# Substitutions in a nanobody designed against ribonuclease VapC19

The target is ribonuclease VapC19 from the Terrabacteria group.

Target sequence: MKLIDTTIAVDHLRGEPAAAVLLAELINNGEEIAASELVRFELLAGVRESELAALEAFFSAVVWTLVTEDIARIGGRLARRYRSSHRGIDDVDYLIAATAIVVDADLLTTNVRHFPMFPDLQPPY

Starting nanobody, numbered sequentially along the chain: QLQLVESGGGLVQAGGSMRLSCAASRNVRIDSMGWHRQAPGKQRELVAKIVMGMIIYADSVKGRFTISRDNTKNTVYLQMNSLKVEDTAVYYCAAIITKQNHVYWGQGTQVTVSS

Predicted starting complex, target first:
């Protein structure tokens, strides 16, 4: 299972070829593509009117994860650990990291600086 | 690379008990260890895990299953009591190395609960 964040989803919606190749390879390999419902929130808040139809088609292809109590608890612990040394990380990023840990998914993001709990994380493209 | 070796699966009657174990091939810092299961025709689901000093259980196993970890051996155990037919699945060990969010999976062990 792969967990994508908003950066991968936006790149896909806006025609980044590397994102399209990544997602197509995951599907071809039988990998599930998951995302937090927080990513759904960010996408709906941020997309252009012209992108809404493509966005809803994208939503149908993703396995959506709830923000559970366990995810919130782990996300809060991550924020307490990294907030003072790593400014500019949104609460959503901590919760996405916690989601990846709780559901045992490999996180895919182009914004690796926002995930200091995974210091060796590399962007997939 | 890290390899996970599961053991302890097999056939058991409903109401019985079984213990699974999963050993990591290297003594590296592992942030999370736990168990998932996949029944025929179903999606893989979390069963139990230990992460950041927390223990997480799926609602369906709370009070019946106990996860524990040997701090010296990078080995995680799943004690399964009061087994039900719906607990029949392949049980997979999973681990995350702290430095990277890369999930390592075992090959799985079959647990079959007969009525």
């Amino acid at each position: 299972m792969k967990l994508i964040d908003t950066t991968i989803a936006v790149d896909h919606l806006r025609g980044e070829p590397a994102a399209a190749v990544l997602l197509a390879e995951l599907i071809n390999n039988g990998e599930e593509i998951a995302a937090s419902e927080l990513v759904r929130f960010e996408l709906l808040a941020g997309v252009r009117e012209s992108e809404l139809a493509a966005l809803e088609a994208f939503f149908s292809a993703v396995v959506w994860t709830l923000v559970t109590e366990d995810i919130a608890r782990i996300g809060g612990r991550l924020a307490r650990r990294y907030r003072s040394s790593h400014r500019g990380i949104d609460d959503v990023d901590y919760l996405i990291a916690a989601t990846a840990i709780v559901v045992d998914a490999d996180l895919l993001t182009t914004n690796v600086r926002h995930f200091p709990m995974f210091p060796d994380l590399q962007p997939p493209y | 690379q890290l390899q996970l070796v599961e053991s302890g699966g097999g056939l058991v009657q409903a109401g019985g008990s079984m213990r699974l174990s999963c050993a990591a091939s290297r003594n590296v810092r592992i942030d999370s260890m736990g168990w998932h299961r996949q029944a025929p025709g179903k999606q893989r689901e979390l069963v139990a895990k230990i992460v950041m000093g927390m223990i997480i259980y799926a609602d369906s196993v709370k009070g019946r299953f106990t996860i524990s970890r040997d701090n010296t051996k990078n080995t995680v155990y799943l004690q399964m009591n009061s087994l039900k037919v719906e607990d029949t699945a392949v049980y997979y060990c999973a681990a995350i190395i702290t430095k990277q969010n890369h999930v390592y999976w075992g090959q799985g062990t079959q647990v079959t609960v007969s009525s």

All structures and binding effects described here are computed predictions, not experimental measurements.

## CDR3 beside target Asp120

Would the Lys99→Met variant be a stronger or a weaker candidate for binding the target? Neither; its predicted binding is about equal to that of the starting design, which remains the reference, the best design so far. In the binder's CDR3 loop, Lys99 forms a backbone-to-backbone hydrogen bond with target Asp120, whereas methionine only grazes target Pro119 and Asp120. The lysine's charge appears to contribute little here.

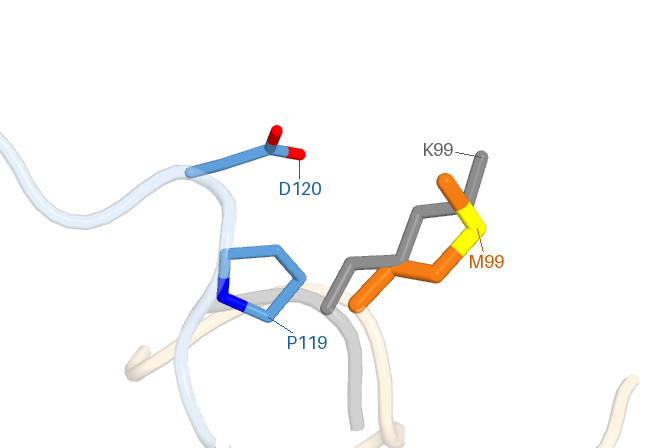
Lys99→Met beside target Pro119 and Asp120, with the old side chain in gray, the new one in orange and target residues in blue. Each close-up shows one of several predicted models, with close polar atoms joined by dashes; the description keeps to bonds found in a majority of the models.

## CDR2 around target Val102

Should Lys49→Leu go into an affinity-maturation round? No; it is predicted to undermine binding, so the reference stands. Binder Lys49 forms a salt bridge with target Asp104, hydrogen-bonds to the backbone of target Ile101 and rests against target Val102. The leucine variant cannot be placed reliably on the target, plausibly because a hydrocarbon side chain can supply neither polar interaction.

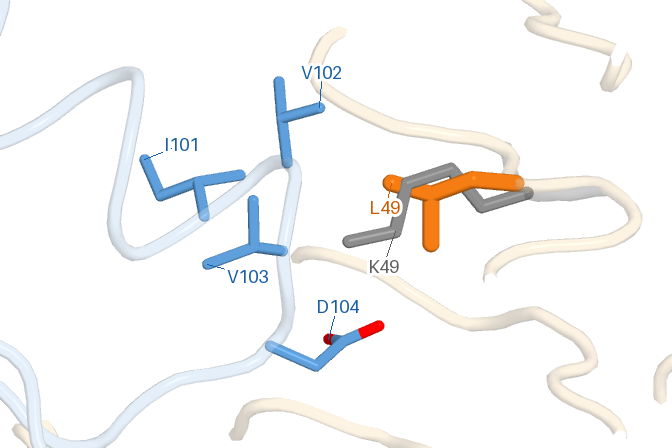
Lys49→Leu, overlaid on the reference pose, near target Ile101, Val102 and Asp104.

After Ile56→Val, does binding to the target go down? Yes, predicted binding goes down, and isoleucine stays. Binder Ile56 lies against target Asp70 and Val102, while the valine variant has no well-defined binding position. Valine is one carbon smaller and may fall short of that surface.

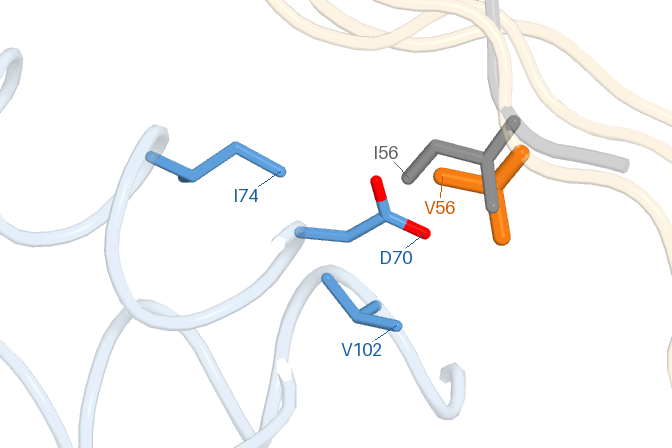
Ile56→Val near target Asp70, Ile74 and Val102.

## CDR3 around target Ile101, Asp106 and Phe118, with CDR1

Does binding rise after Arg29→Thr together with His102→Phe? No, it is expected to fall, and neither substitution is kept. Binder Arg29, in CDR1, has no consistent contact with the target, while His102, in CDR3, hydrogen-bonds to target Asp106. The variant yields no dependable complex. Phenylalanine's inability to form that side-chain bond is a possible cause, but the two substitutions are not tested apart.

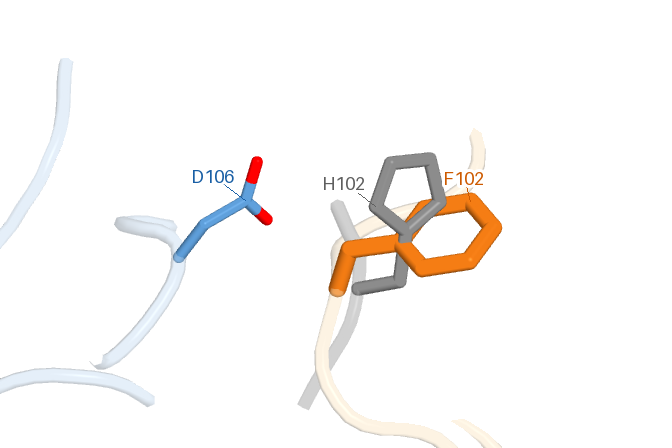
His102→Phe beside target Asp106.

Relative to the reference, would Asn101→Met be expected to raise or lower binding? Raise it, according to the prediction, and this variant becomes the reference. Binder Asn101 hydrogen-bonds to the backbone of target Leu107 and touches target Phe118. Methionine gives up that bond and settles against target Ala100, Ile101 and Phe118. Binder Lys99 and His102 also gain packing against target Asp120 and Asp106, respectively. A flexible, nonpolar side chain seems to suit this hydrophobic patch better than a small polar amide does.

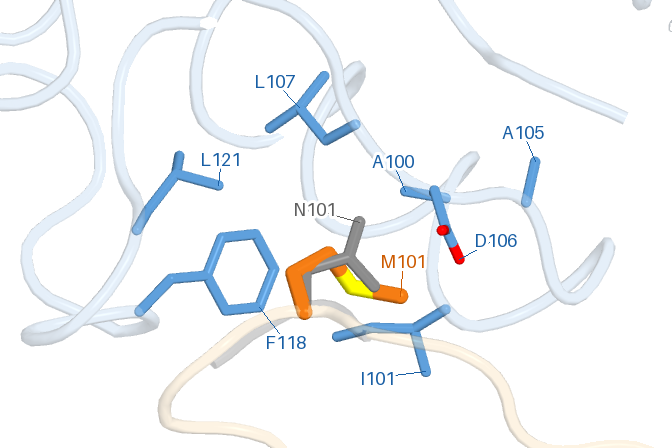
Asn101→Met among target Ala100, Ile101, Leu107 and Phe118.

Could Ile96→Phe with Val103→Phe give the binder a tighter hold on the target? No, the modelled hold is much looser, and the pair is dropped. Binder Ile96 rests on target Ile101. Binder Val103 sits against target Asp104 and Ala105, with its backbone hydrogen-bonded to target Asp106. No trustworthy pose emerges for the variant. Two added rings may crowd the interface, though the share of each is unknown.

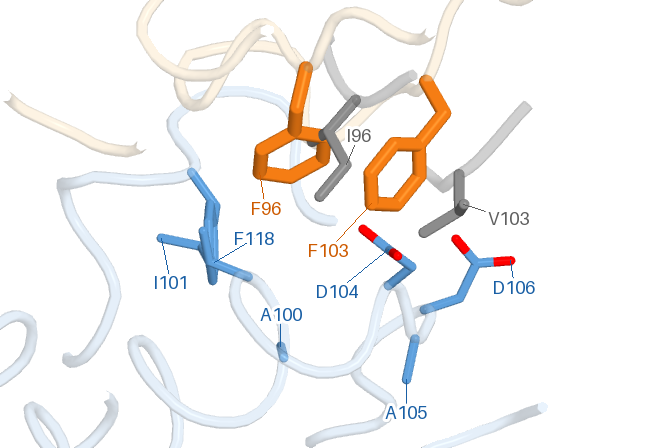
Ile96→Phe and Val103→Phe near target Ile101, Asp104, Ala105 and Asp106.

Would a variant with Ala94→Gly and Thr98→Arg be a stronger or a weaker candidate? Far weaker, the prediction suggests, so the reference is unchanged. In CDR3, Ala94 touches target Asp104 and Thr98 touches target Phe118, but the variant's placement is uncertain. Glycine could loosen the base of the loop, and arginine could bring a charge too near a nonpolar surface. Either or both may be responsible.

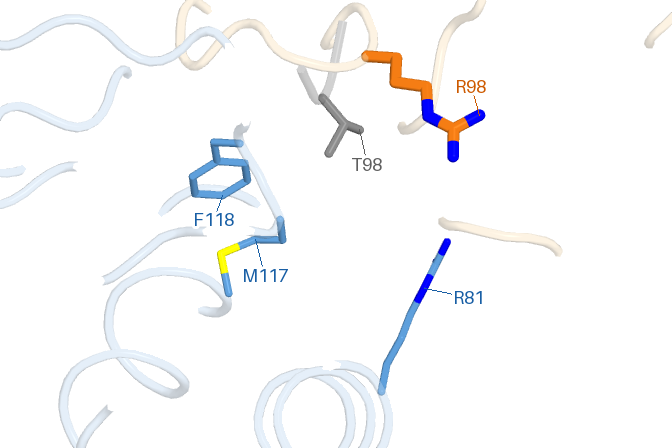
Thr98→Arg, overlaid on the reference pose, near target Arg81, Met117 and Phe118.

Does Ile96→Tyr on its own belong in an affinity-maturation round? No; it is predicted to undermine binding severely and is set aside. Where binder Ile96 meets target Ile101 in the reference, the tyrosine variant has no reliable pose. This single substitution suggests that position 96 has little tolerance for a bulky ring with a polar tip.

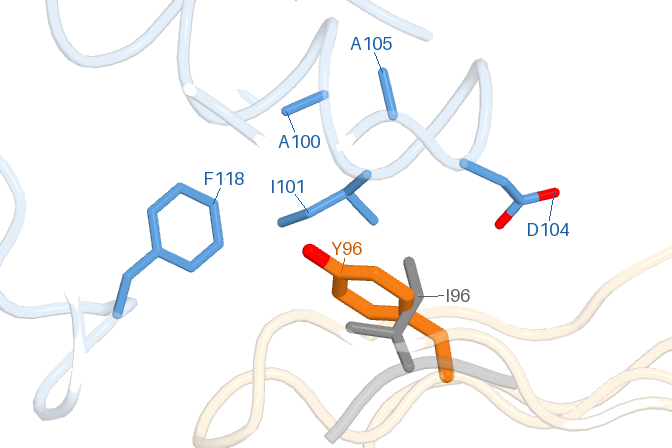
Ile96→Tyr near target Ile101, Asp104 and Phe118.

## CDR3 along target Pro119 to Leu121

After Lys99→Arg, does binding go down? No, computed binding goes up instead, making this variant the new reference. By now, binder Lys99 lies against target Pro119 and Asp120 and pairs its backbone with those of target Asp120 and Leu121. Arginine preserves all of this and adds a salt bridge to Asp120. Its longer reach and broad charged tip probably make that carboxylate easier to engage.

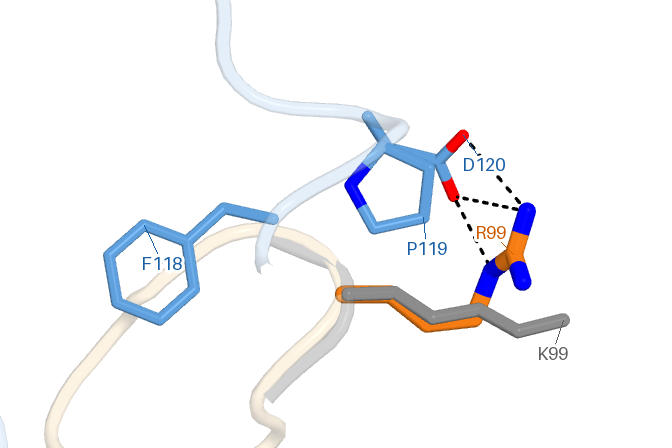
Lys99→Arg beside target Phe118, Pro119 and Asp120.

Does binding rise after Arg99→Glu? No, it falls in the prediction, and arginine is retained. Glutamate still touches target Pro119 and Asp120 and keeps the backbone bond to Asp120, but the salt bridge and the backbone bond to target Leu121 disappear. Placing a negative charge beside an aspartate likely adds to the cost.

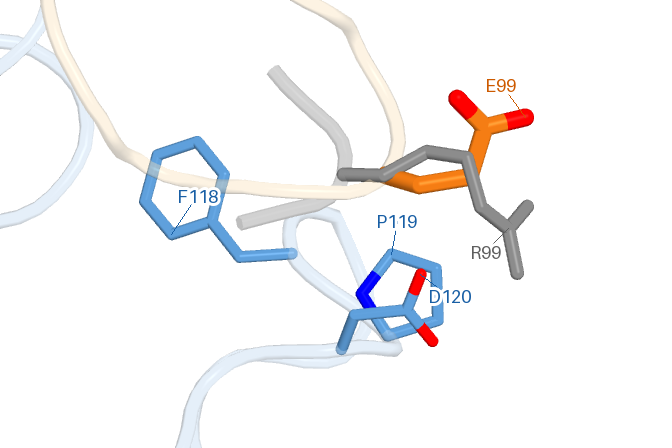
Arg99→Glu beside target Phe118, Pro119 and Asp120.

Compared with the reference, would Arg99→Leu raise or lower binding? It is expected to lower it sharply, so Arg99 stays. Arginine offers packing, backbone bonds and the salt bridge to target Asp120, whereas the leucine variant finds no convincing position. Lost charge cannot be the whole explanation, since methionine matches lysine in the starting design and even glutamate costs less. Leucine's branched shape may fit poorly, but the contacts do not settle this.

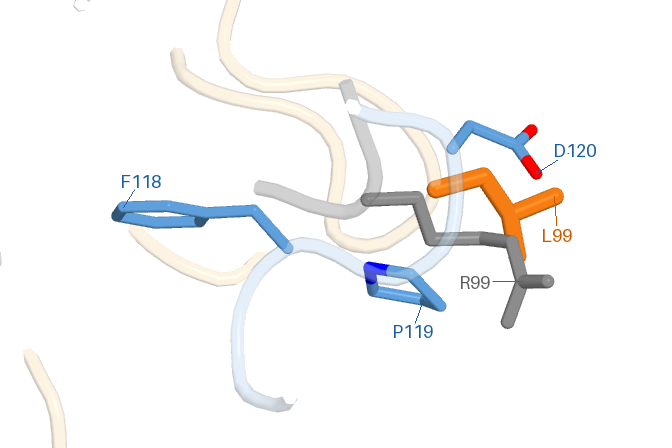
Arg99→Leu beside target Phe118, Pro119 and Asp120.

## CDR3 across the surface from target Ala100 to Phe118

Could Ile96→Glu with Met101→Ile tighten the binder's hold? No, the predicted hold is far looser, and both are discarded. In the reference, binder Ile96 and Met101 both touch target Ile101, and Met101 also reaches target Ala100 and Phe118. The variant gives no credible complex. Glutamate may bury a charge on this nonpolar patch, and a branched isoleucine may lack methionine's reach, but their effects cannot be separated.

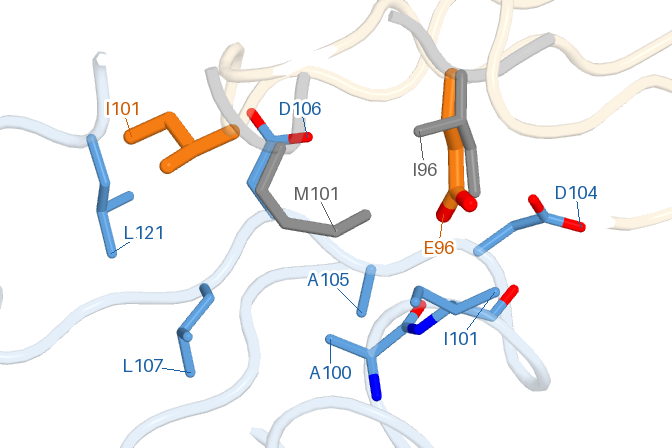
Ile96→Glu and Met101→Ile, overlaid on the reference pose, near target Ala100, Ile101, Asp104 and Leu107.

Would the Thr98→Tyr variant be a stronger or a weaker candidate? Stronger, as modelled, and it takes over as the reference. Binder Thr98 rests against target Phe118, while tyrosine only brushes target Arg81. Binder Met101 gains contact with target Leu121, yet binder Arg99 loses its packing, backbone bond and salt bridge with target Asp120. These contacts do not readily explain the gain, and they suggest that the salt bridge is not indispensable.

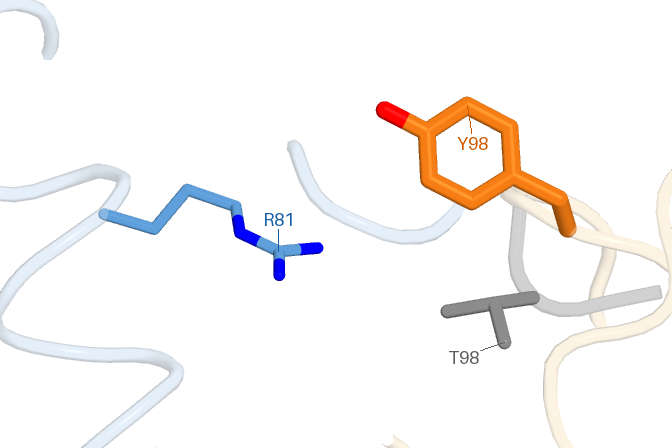
Thr98→Tyr near target Arg81, with the earlier binder overlaid on the variant's pose.

Should Gln100→Thr go into an affinity-maturation round? No; it is predicted to weaken binding greatly, so glutamine remains. Binder Gln100 makes only glancing contact with target Met117, Phe118 and Asp120, and the threonine variant cannot be positioned with confidence. Such light contacts do not account for so large a loss. Threonine branches next to the backbone and might alter the loop's shape.

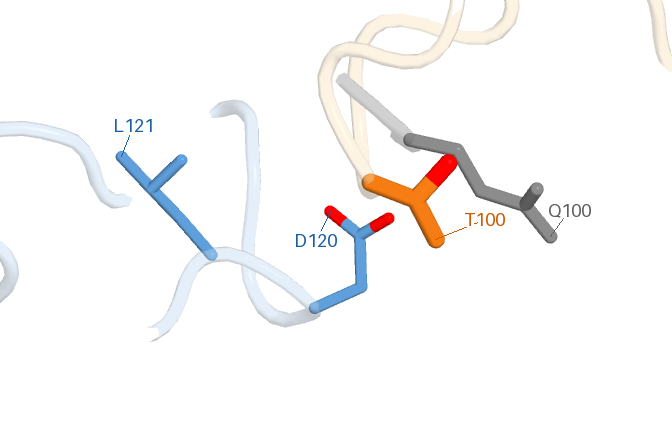
Gln100→Thr, overlaid on the reference pose, near target Asp120 and Leu121.

After Met101→Asn, does binding go down? Yes, predicted binding drops steeply, and methionine is kept. In this reference, binder Met101 nestles among target Ala100, Leu107, Phe118 and Leu121. Asparagine touches the last three, exchanges Ala100 for target Asp106 and restores the hydrogen bond to the Leu107 backbone. Binder Val51 also loses contact with target Ile101. Methionine is thus favored in both directions of this exchange, suggesting that the hydrogen bond does not repay the cost of burying a polar amide here.

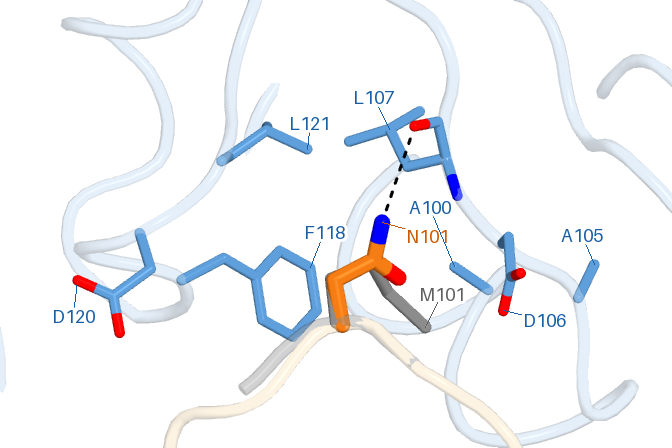
Met101→Asn among target Ala100, Asp106, Leu107, Phe118 and Leu121.

Does binding rise after Ile96→Leu together with Tyr98→Met? Yes, it is computed to rise, and both enter the reference. Leucine keeps the contact that isoleucine makes with target Ile101. Met98 trades tyrosine's faint touch on target Arg81 for packing against target Ile101 and Phe118.

Elsewhere, binder Met52 gains contact with target Ile74, and binder Arg99 recovers its packing and backbone bond with target Asp120. Binder Val51, Met101 and Val103 lose contact with target Ile74, Leu121 and Ala105, respectively. Fuller coverage of the hydrophobic patch is a reasonable explanation, but the credit belongs to the pair.

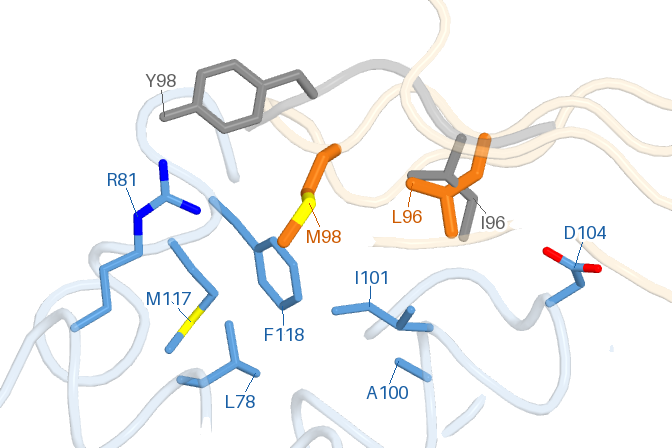
Ile96→Leu and Tyr98→Met near target Arg81, Ile101 and Phe118.

Relative to the reference, would Val103→Trp raise or lower binding? Lower it, the model predicts, so valine stays. Tryptophan retains valine's contact with target Asp104 and its backbone bond to target Asp106. It adds packing against target Ile101 and Ala105 and a hydrogen bond to the backbone of target Ala100. However, binder Met52 and Ile56 lose contact with target Ile74 and Val102, respectively, and binder Arg99 loses its backbone bond to target Leu121. The large ring may win local contacts by shifting the rest of the binder.

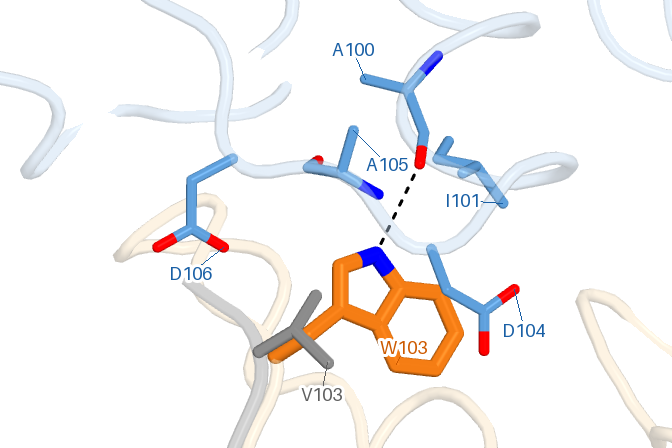
Val103→Trp near target Ala100, Ile101, Asp104, Ala105 and Asp106.

## The whole interface

The best design overall carries Ile96→Leu, Thr98→Met, Lys99→Arg and Asn101→Met, all in CDR3. It is predicted to bind far better than the starting design, and its interface is modelled with confidence.

Its sequence: QLQLVESGGGLVQAGGSMRLSCAASRNVRIDSMGWHRQAPGKQRELVAKIVMGMIIYADSVKGRFTISRDNTKNTVYLQMNSLKVEDTAVYYCAALIMRQMHVYWGQGTQVTVSS

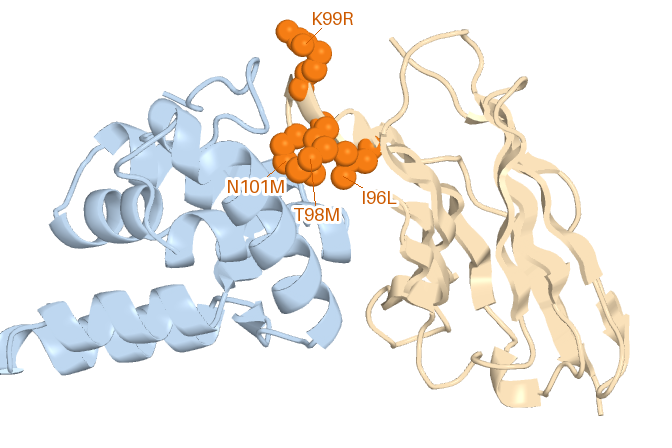
The final complex, with the target in pale blue, the binder in pale orange and side chains that differ from the start as orange spheres.

The predictions favor a binder that covers the target's hydrophobic patch of Ala100, Ile101, Leu107 and Phe118 with nonpolar side chains. Methionine at binder position 101 has the clearest support, while Leu96 and Met98 are supported as a pair. At the edge of the patch, arginine is the preferred residue among those tried at binder position 99. There it pairs its backbone with target Asp120 and Leu121 and, in the best design, forms a salt bridge with Asp120.

The predictions also favor keeping the polar partners of the target's acidic residues. Binder Lys49 forms a salt bridge with target Asp104, and binder His102 and the backbone of Val103 hydrogen-bond to target Asp106. Binder Ile56 is preferred to valine against target Asp70 and Val102. Several binder positions take part without being varied: framework His36 and Trp105 meet target Asp104, Gln43 hydrogen-bonds to target Glu32, and Met52 and Met54 in CDR2 cover the target helix around Ile74 and Arg77.

Substitutions to avoid, according to the predictions, include large aromatic rings at binder positions 96 and 103, asparagine at 101, glutamate or leucine at 99, leucine at 49 and threonine at 100. A side chain that adds local contacts can still lower predicted binding, and one that hardly meets the target can still matter, so each substitution is best judged across the whole interface.